The starting design is a 119-residue nanobody modelled against the ATP11 protein from Oligohymenophorea, possibly a single domain of it. It sets all three of its binding loops, CDR1 to CDR3, on a largely helical surface that also includes some strand.

Target sequence: MKLSLIERESRDNVVDIWMKYHNNRNENVAYAISKKEYQKLTDRVKQSPMFLMPVKKNENDGNHFMMIGQGQEKTFMYTFLEDFKNNQTNAQPYFVLTIFDELLDKKDIALVRGDIINYKIDKNQANMVLNYSLSSYLKDDLYNKFVYNFNHQTHEFSFDDFKSHFKLE

Starting nanobody: EVQLVESGGGLVQPGRSLTLSCAASGFTVINRHLGWYRQAPGKQRELVAAINIIDTDYADSVKGRFTISRDNAKNSIYLQMNSLRPEDTALYYCARGLSLSDGYTASVWGQGTQVTVSS

Predicted structure:
């Protein structure tokens, strides 16, 4: 998507074009956030870059595997937790979220794309990861309990509360 | 052309249920911020229920009685209205918003469907 063409469109049309383009593809998921959400998200990623990310087959099934999410600037990288623990520098990502802020000042939006790497997760799982990543950073109670505590107050991180919230059992 | 088309309104007795439907065309409902508003005669339009990628939200007056849902396969959202009361009488609109944190500022509106709760 060329930036110069999209700058002529209204904010609403930009989001429509972005969502329509990626929703028709199996390898991507997409979202858009406001400038206020972008600022909150990027500030919290700088403060607390690491978080746990369960991947479920569906909402009703406790079956899951665990990824570690790592945010840096405008990118989140998600790696299989066991690969990360065994070799951080060589762990390959399963999923990457990218935030595009070129329209932030002009249109009060940042565009989000999730890229599925080598079909390691499916599109439904990728949408769940996108949902949980944004809610974990943007909802104050989730951020404090599951992201901030994970990075800064490990004794306060409750894995039991985490499992209950994501219905992992 | 982006459109939202509501259906399912009607006349119903207090205590009964109705399901409203909103079919979207020209865009997909996947990962979009959508909701239901209502406007009673002589009143301001008010948010009833909203759904987005992260959460659902409800007006206090309908919590526990109304449920918003999304069906991506049918490109539609729904409002299940249980235990209807006369004060629920209104024109109900489906709407699309722009962003989660900007509140439920809608930019695309349907034409509305009338719900009348009366003995």
């Amino acid at each position: 998507m060329k930036l110069s063409l999209i700058e002529r469109e209204s904010r609403d049309n930009v989001v429509d074009i972005w969502m329509k383009y990626h929703n028709n593809r199996n390898e991507n998921v997409a979202y858009a956030i406001s400038k206020k959400e972008y600022q909150k998200l990027t500030d919290r990623v700088k403060q607390s870059p690491m978080f746990l990310m369960p991947v479920k087959k569906n909402e009703n099934d406790g079956n899951h595997f665990m990824m570690i999410g790592q945010g840096q600037e405008k990118t989140f990288m998600y790696t299989f937790l066991e690969d990360f623990k065994n070799n951080q520098t060589n762990a390959q990502p399963y999923f990457v979220l990218t935030i595009f802020d070129e329209l932030l000042d002009k249109k009060d939006i940042a565009l989000v794309r999730g890229d599925i790497i080598n079909y390691k997760i499916d599109k439904n799982q990728a949408n769940m990861v996108l949902n949980y990543s944004l809610s974990s950073y943007l909802k104050d109670d989730l951020y404090n309990k599951f992201v901030y505590n994970f990075n800064h107050q490990t004794h306060e991180f409750s894995f039991d509360d985490f499992k209950s919230h994501f219905k992992l059992e | 052309e982006v459109q939202l088309v509501e259906s399912g309104g009607g006349l119903v007795q207090p205590g009964r249920s109705l399901t409203l439907s909103c079919a979207a065309s020209g865009f997909t409902v996947i990962n979009r911020h959508l909701g239901w508003y209502r406007q009673a005669p002589g009143k301001q339009r008010e948010l009833v229920a909203a759904i987005n990628i992260i959460d659902t939200d409800y007006a206090d007056s309908v919590k526990g009685r109304f449920t918003i849902s999304r069906d991506n396969a049918k490109n539609s959202i729904y409002l299940q209205m249980n235990s209807l009361r006369p004060e629920d009488t209104a024109l109900y609109y489906c709407a699309r918003g722009l962003s989660l944190s900007d509140g439920y500022t809608a930019s695309v509106w349907g034409q509305g469907t009338q719900v009348t709760v009366s003995s």

Residues are numbered sequentially along each chain, not by an antibody scheme. The binder's Arg32 and Arg96 face an acidic patch formed by target Asp12 and Asp16. In CDR2, Ile53 and Ile54 lie along the target helix that carries Asn131 and Leu134, while Asp55 forms a salt bridge with target Lys139.

Every structure and outcome here is computed, and none comes from a binding measurement. Each trial makes one or two replacements in the running best, which is initially this starting nanobody.

## Trial 1: Asn31 and Leu100

What happens with Asn31 to Tyr and Leu100 to Val? Asn31 hydrogen-bonds to target Asn127 and the Ala30 backbone, and rests against target Tyr31. Leu100 only grazes target Glu37.

Result: The variant is a poorer predicted binder, with no reliable placement on the target. A bulky ring may not fit where asparagine made its hydrogen bonds, though either replacement could be responsible.

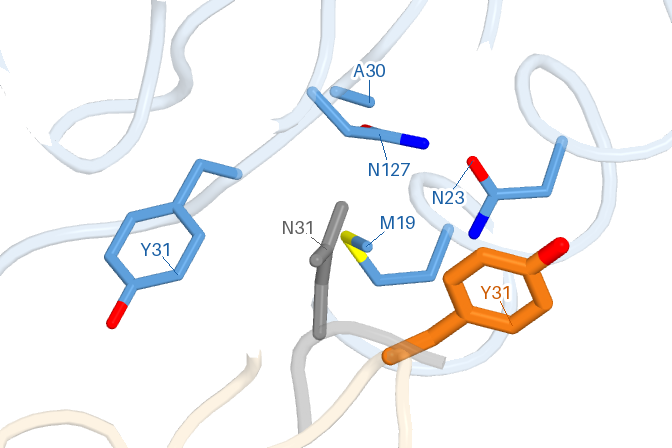
Asn31 to Tyr, with the old side chain gray, the new one orange, and target residues including Ala30, Tyr31 and Asn127 blue. Here and below, any dashes link polar atoms that lie close in one sampled model; the text follows the consensus of the predictions, so the two can differ.

## Trial 2: Asp102

Binder Asp102 sits near another negative charge, target Asp108. What does Asp102 to Thr do?

Result: It gives a poorer predicted binder whose position is uncertain. Removing a like charge would ordinarily help, so the contacts do not explain this.

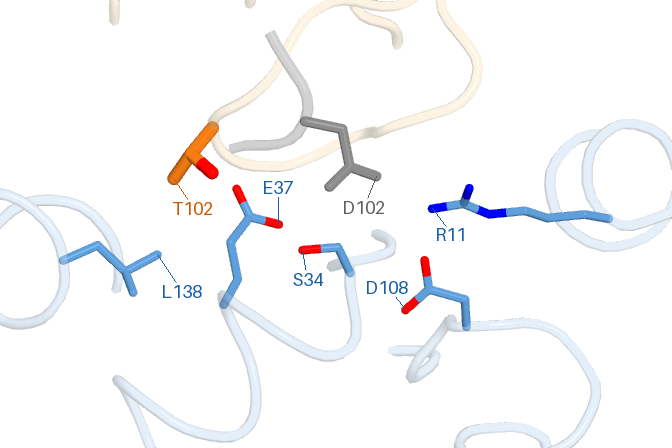
Asp102 to Thr, overlaid on the earlier pose near target Ser34, Glu37 and Asp108.

## Trial 3: Ile30 and Leu98

How does the design respond to Ile30 to Arg with Leu98 to Val? Ile30 brushes target Met19, and Leu98 leans on target Arg11.

Result: This is a better predicted binder and becomes the running best. Arg30 meets target Asn127, Val98 touches target Val15 as well as Arg11, and Arg96 settles against target Asp16. The shorter valine may let CDR3 sit closer, but the two replacements are not tested apart.

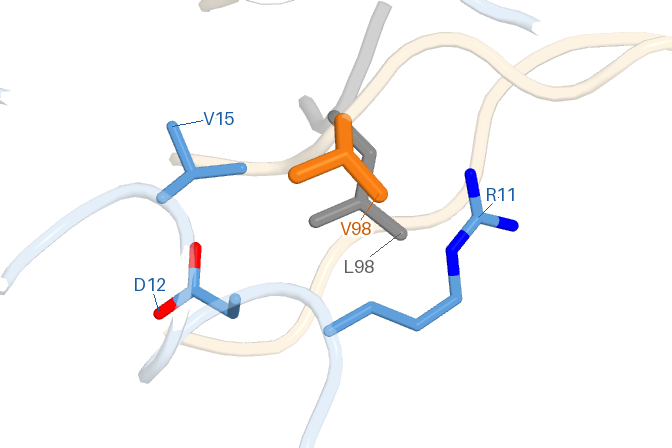
Leu98 to Val beside target Arg11, Asp12 and Val15.

## Trial 4: Arg32

Arg32 now forms salt bridges with target Asp12 and Asp16 and lies against Met19. What follows from Arg32 to Asn?

Result: The outcome is a far poorer predicted binder, without a dependable pose. Asparagine is short and neutral, so it probably cannot bridge the two acids.

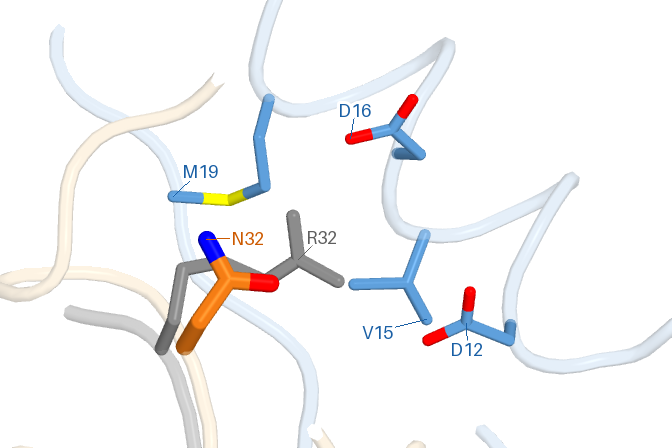
Arg32 to Asn, overlaid on the earlier pose by target Asp12, Asp16 and Met19.

## Trial 5: Ile53 and Gly97

What about Ile53 to Asn together with Gly97 to Leu? Ile53 contacts target Tyr31 and Asn131, while Gly97 scarcely reaches target Asp12.

Result: The pair makes a better predicted binder, and both replacements are carried forward. Asn53 keeps both contacts and adds a backbone hydrogen bond with target Tyr31, whereas Leu97 finds no steady partner. Ile54 picks up target Leu134 and Val98 target Asp12, though Arg30 leaves target Asn127. The new bond may help, but leucine could also act by stiffening CDR3.

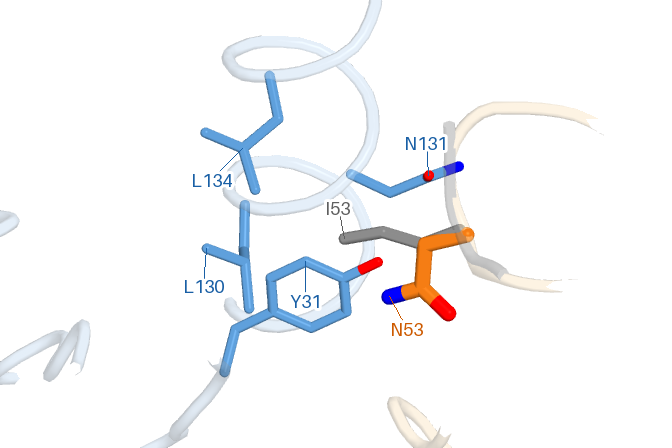
Ile53 to Asn among target Tyr31, Leu130, Asn131 and Leu134.

## Trial 6: Leu100

In the running best, Leu100 rests against target Arg11 and Asp108. How does Leu100 to Arg fare?

Result: It is a poorer predicted binder. Arg100 still touches target Arg11 but no longer Asp108, and binder Arg32 and Arg96 each lose some packing. Repulsion between the neighbouring positive charges at binder 100 and target 11 is a likely cause.

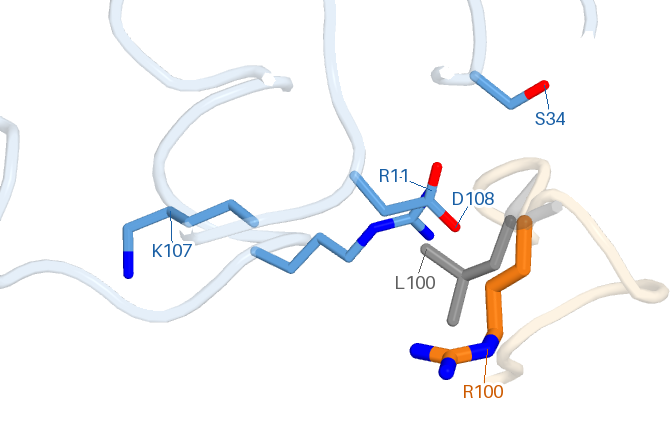
Leu100 to Arg near target Arg11, Lys107 and Asp108.

## Trial 7: Arg32 and Val108

What comes of Arg32 to Tyr plus Val108 to Asn? Arg32 pairs with target Asp12 and Asp16 and lies across Val15 and Met19. Binder Val108 just skims target Asp12.

Result: A far poorer predicted binder emerges, with no convincing bound arrangement. Tyrosine offers bulk but cannot form salt bridges, which fits trial 4, although Asn108 may contribute.

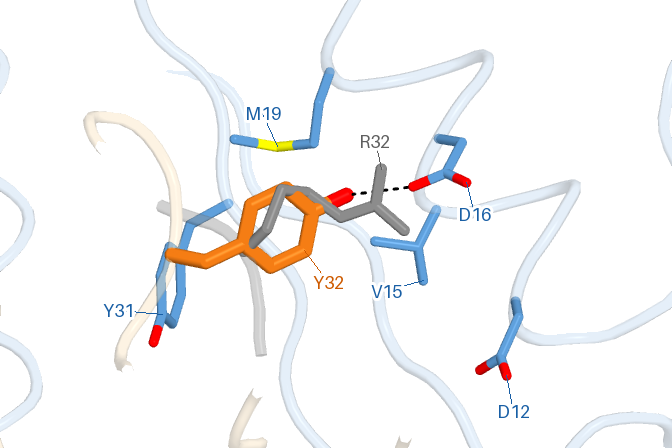
Arg32 to Tyr with target Asp12, Val15, Asp16 and Met19.

## Trial 8: Ile54 and Ser107

Ile54 nestles against target Leu134, Leu138 and Lys139, and binder Ser107 hydrogen-bonds to target Asp12. What do Ile54 to Lys and Ser107 to Ala change?

Result: They yield a far poorer predicted binder that cannot be placed with confidence. Lysine plausibly suits neither the target's leucines nor its nearby positive charge, but its effect is not separated from alanine's.

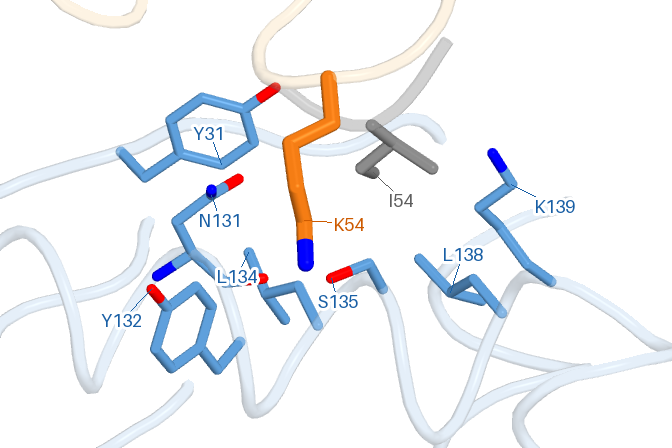
Ile54 to Lys, overlaid on the earlier pose beside target Leu134, Leu138 and Lys139.

## Trial 9: Asn31 and Ser101

Where do Asn31 to Ala and Ser101 to Lys lead? Asn31 still hydrogen-bonds to target Ala30 and Asn127. Ser101 bonds to target Asp108 and the backbone of Lys36.

Result: This variant is a far poorer predicted binder, and its pose is unresolved. Both replacements remove small hydrogen-bonding side chains, so either or both may cost the binder an anchor.

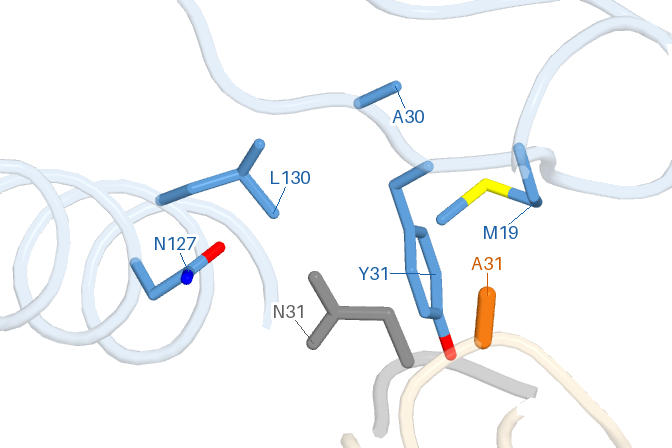
Asn31 to Ala near target Ala30, Tyr31 and Asn127.

## Trial 10: Leu100

What if the replacement is Leu100 to Tyr, putting a ring where leucine meets target Arg11 and Asp108?

Result: Predicted binding is about the same, and the running best keeps leucine. Tyr100 retains only target Arg11, and Arg96 loses its packing against target Asp16. Gains elsewhere, including a backbone hydrogen bond between Ser99 and target Arg11, may offset these losses.

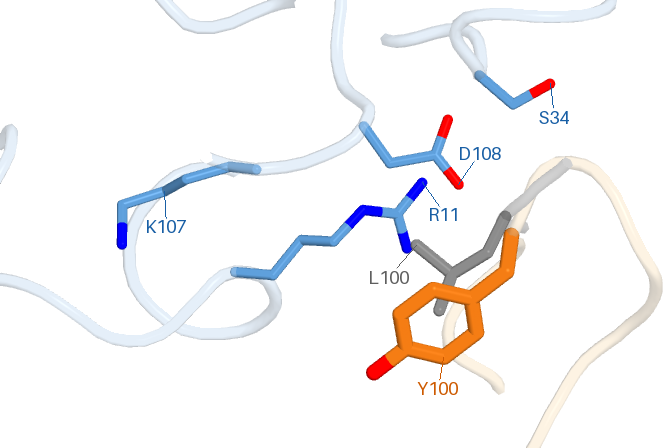
Leu100 to Tyr alongside target Arg11, Ser34, Lys107 and Asp108.

## Trial 11: Asn53

Asn53 touches target Tyr31 and Asn131, with a backbone hydrogen bond to the former. Does Asn53 to Asp make a difference?

Result: It produces a poorer predicted binder. Asp53 keeps target Asn131 but loses both links to Tyr31, and other contacts shift. Since the two side chains are nearly the same shape, the added charge or missing amide is the probable cause.

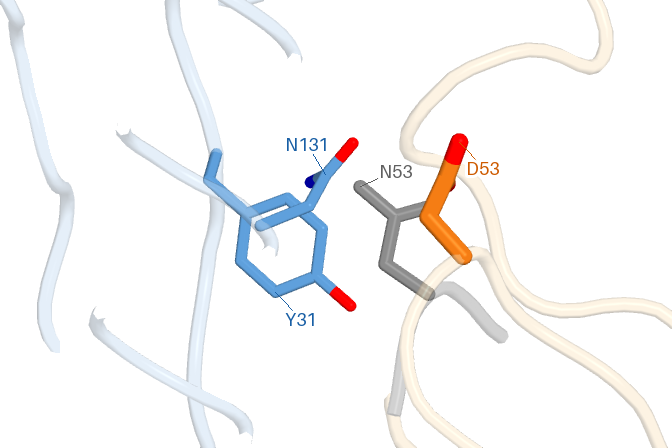
Asn53 to Asp with target Tyr31 and Asn131.

## Trial 12: Arg32 and Ser101

What is the effect of Arg32 to Lys with Ser101 to Thr? Arg32 bridges target Asp12 and Asp16, while Ser101 hydrogen-bonds to target Lys36 and Asp108.

Result: Although both replacements are conservative, the design is a far poorer predicted binder and lacks a trustworthy pose. Lysine may not span two acids as arginine's broad tip does, or threonine's extra methyl may crowd its site.

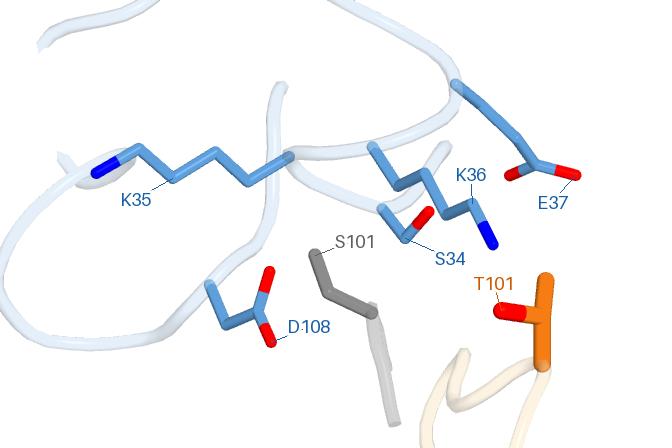
Ser101 to Thr, overlaid on the earlier pose near target Ser34, Lys36 and Asp108.

## Trial 13: Arg96 and Val98

Arg96 also forms salt bridges with target Asp12 and Asp16, and Val98 contacts target Arg11, Asp12 and Ile109. How do Arg96 to Ser and Val98 to Ile play out?

Result: Together they make a far poorer predicted binder, with no settled position on the target. Losing the salt bridges seems the likelier cause, though isoleucine's extra bulk could matter.

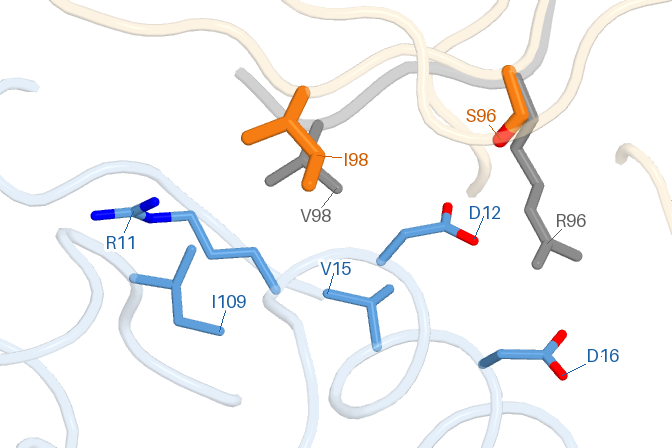
Arg96 to Ser and Val98 to Ile by target Arg11, Asp12, Asp16 and Ile109.

## Trial 14: Ser107

What does Ser107 to Arg bring, where serine hydrogen-bonds to target Asp12?

Result: The variant is a better predicted binder and takes over as the running best. Arg107 trades the hydrogen bond for packing against target Ser10 and Asp12, and Val98 regains target Val15. Longer reach probably helps. Positive charge may also suit this acidic patch, though no new salt bridge appears.

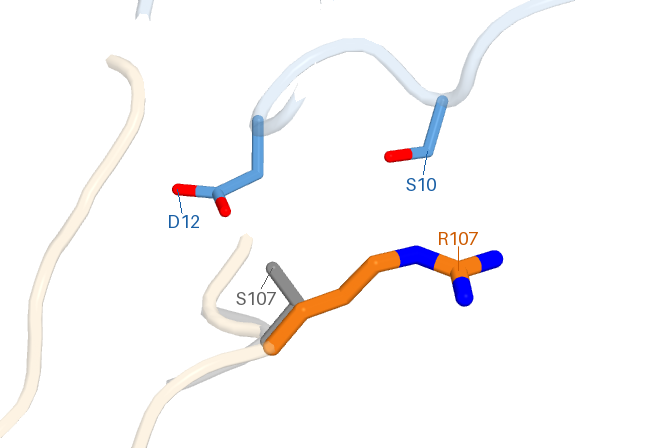
Ser107 to Arg next to target Ser10 and Asp12.

## Trial 15: Leu100 and Val108

How do Leu100 to Asn and Val108 to Ile affect this design? Leu100 lies against target Arg11 and Asp108, and binder Val108 has only a glancing contact with target Asp12.

Result: It becomes a far poorer predicted binder. Asn100 keeps only target Asp108, and Ile108 remains peripheral. Ser99 gains a backbone hydrogen bond to target Arg11, but Gly26 loses one to target Lys20 and Arg107 leaves target Ser10. Reduced nonpolar packing at position 100 is a plausible cause, though it is not isolated.

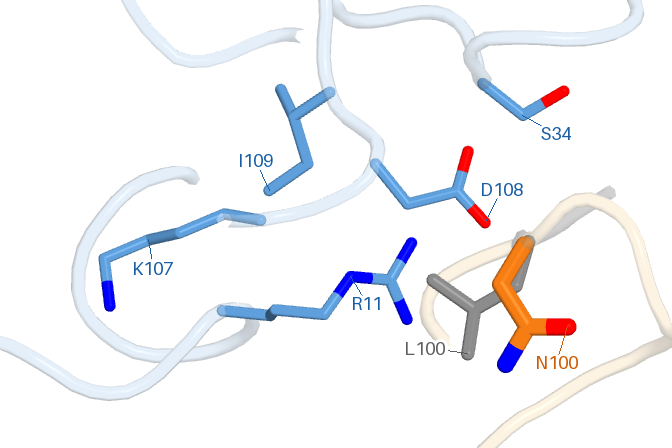
Leu100 to Asn among target Arg11, Asp108 and Ile109.

## Trial 16: Leu100

Leu100 still contacts target Arg11 and Asp108. What does Leu100 to Tyr do now that the binder carries Arg107?

Result: This time it gives a far poorer predicted binder. Tyr100 keeps both contacts, but packing is lost between His33 and target Tyr31, Val98 and target Val15, and Arg107 and target Ser10. The ring may disturb the fit that comes with Arg107, a reminder that a replacement tolerated in one background can be costly in another.

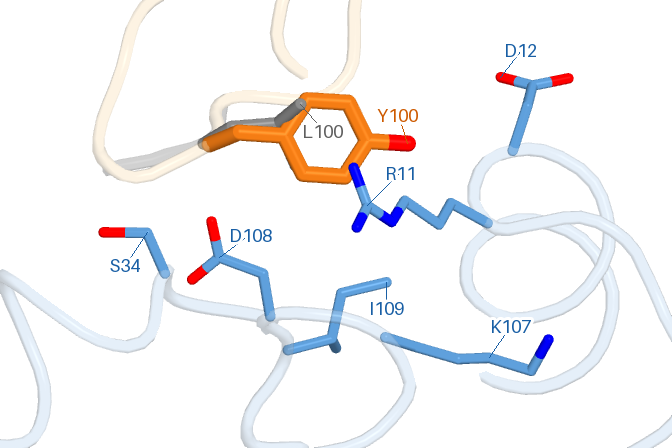
Leu100 to Tyr near target Arg11, Asp12, Asp108 and Ile109.

## What this target wants

The best design overall comes from trial 14 and is a far better predicted binder than the start, with moderate confidence in its modelled interface. It carries Ile30 to Arg, Ile53 to Asn, Gly97 to Leu, Leu98 to Val and Ser107 to Arg.

Final nanobody: EVQLVESGGGLVQPGRSLTLSCAASGFTVRNRHLGWYRQAPGKQRELVAAINNIDTDYADSVKGRFTISRDNAKNSIYLQMNSLRPEDTALYYCARLVSLSDGYTARVWGQGTQVTVSS

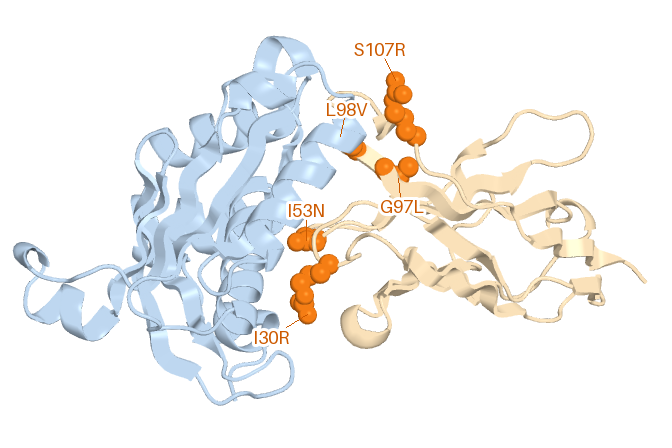
The whole final complex, with the target pale blue, the binder pale orange and side chains that differ from the start as orange spheres.

The predictions favor arginines around target Asp12 and Asp16: binder Arg32 and Arg96 for salt bridges, and Arg107 for packing nearby. They also favor small, neutral hydrogen-bonding residues, with Asn31 and Asn53 by the target's Ala30 and Tyr31 strand and Ser101 by target Lys36 and Asp108. Medium-sized nonpolar side chains complete the interface, with Ile54 near target Leu134, and Val98 and Leu100 against target Arg11. Several of these preferences rest on paired replacements and are correspondingly less certain.

Single replacements argue against asparagine at binder position 32, aspartate at 53, arginine at 100, threonine at 102, and tyrosine at 100 once Arg107 is present. More tentatively, the predictions discourage lysine or tyrosine at 32, giving up Arg96, placing a positive charge at 54, and altering Asn31 or Ser101.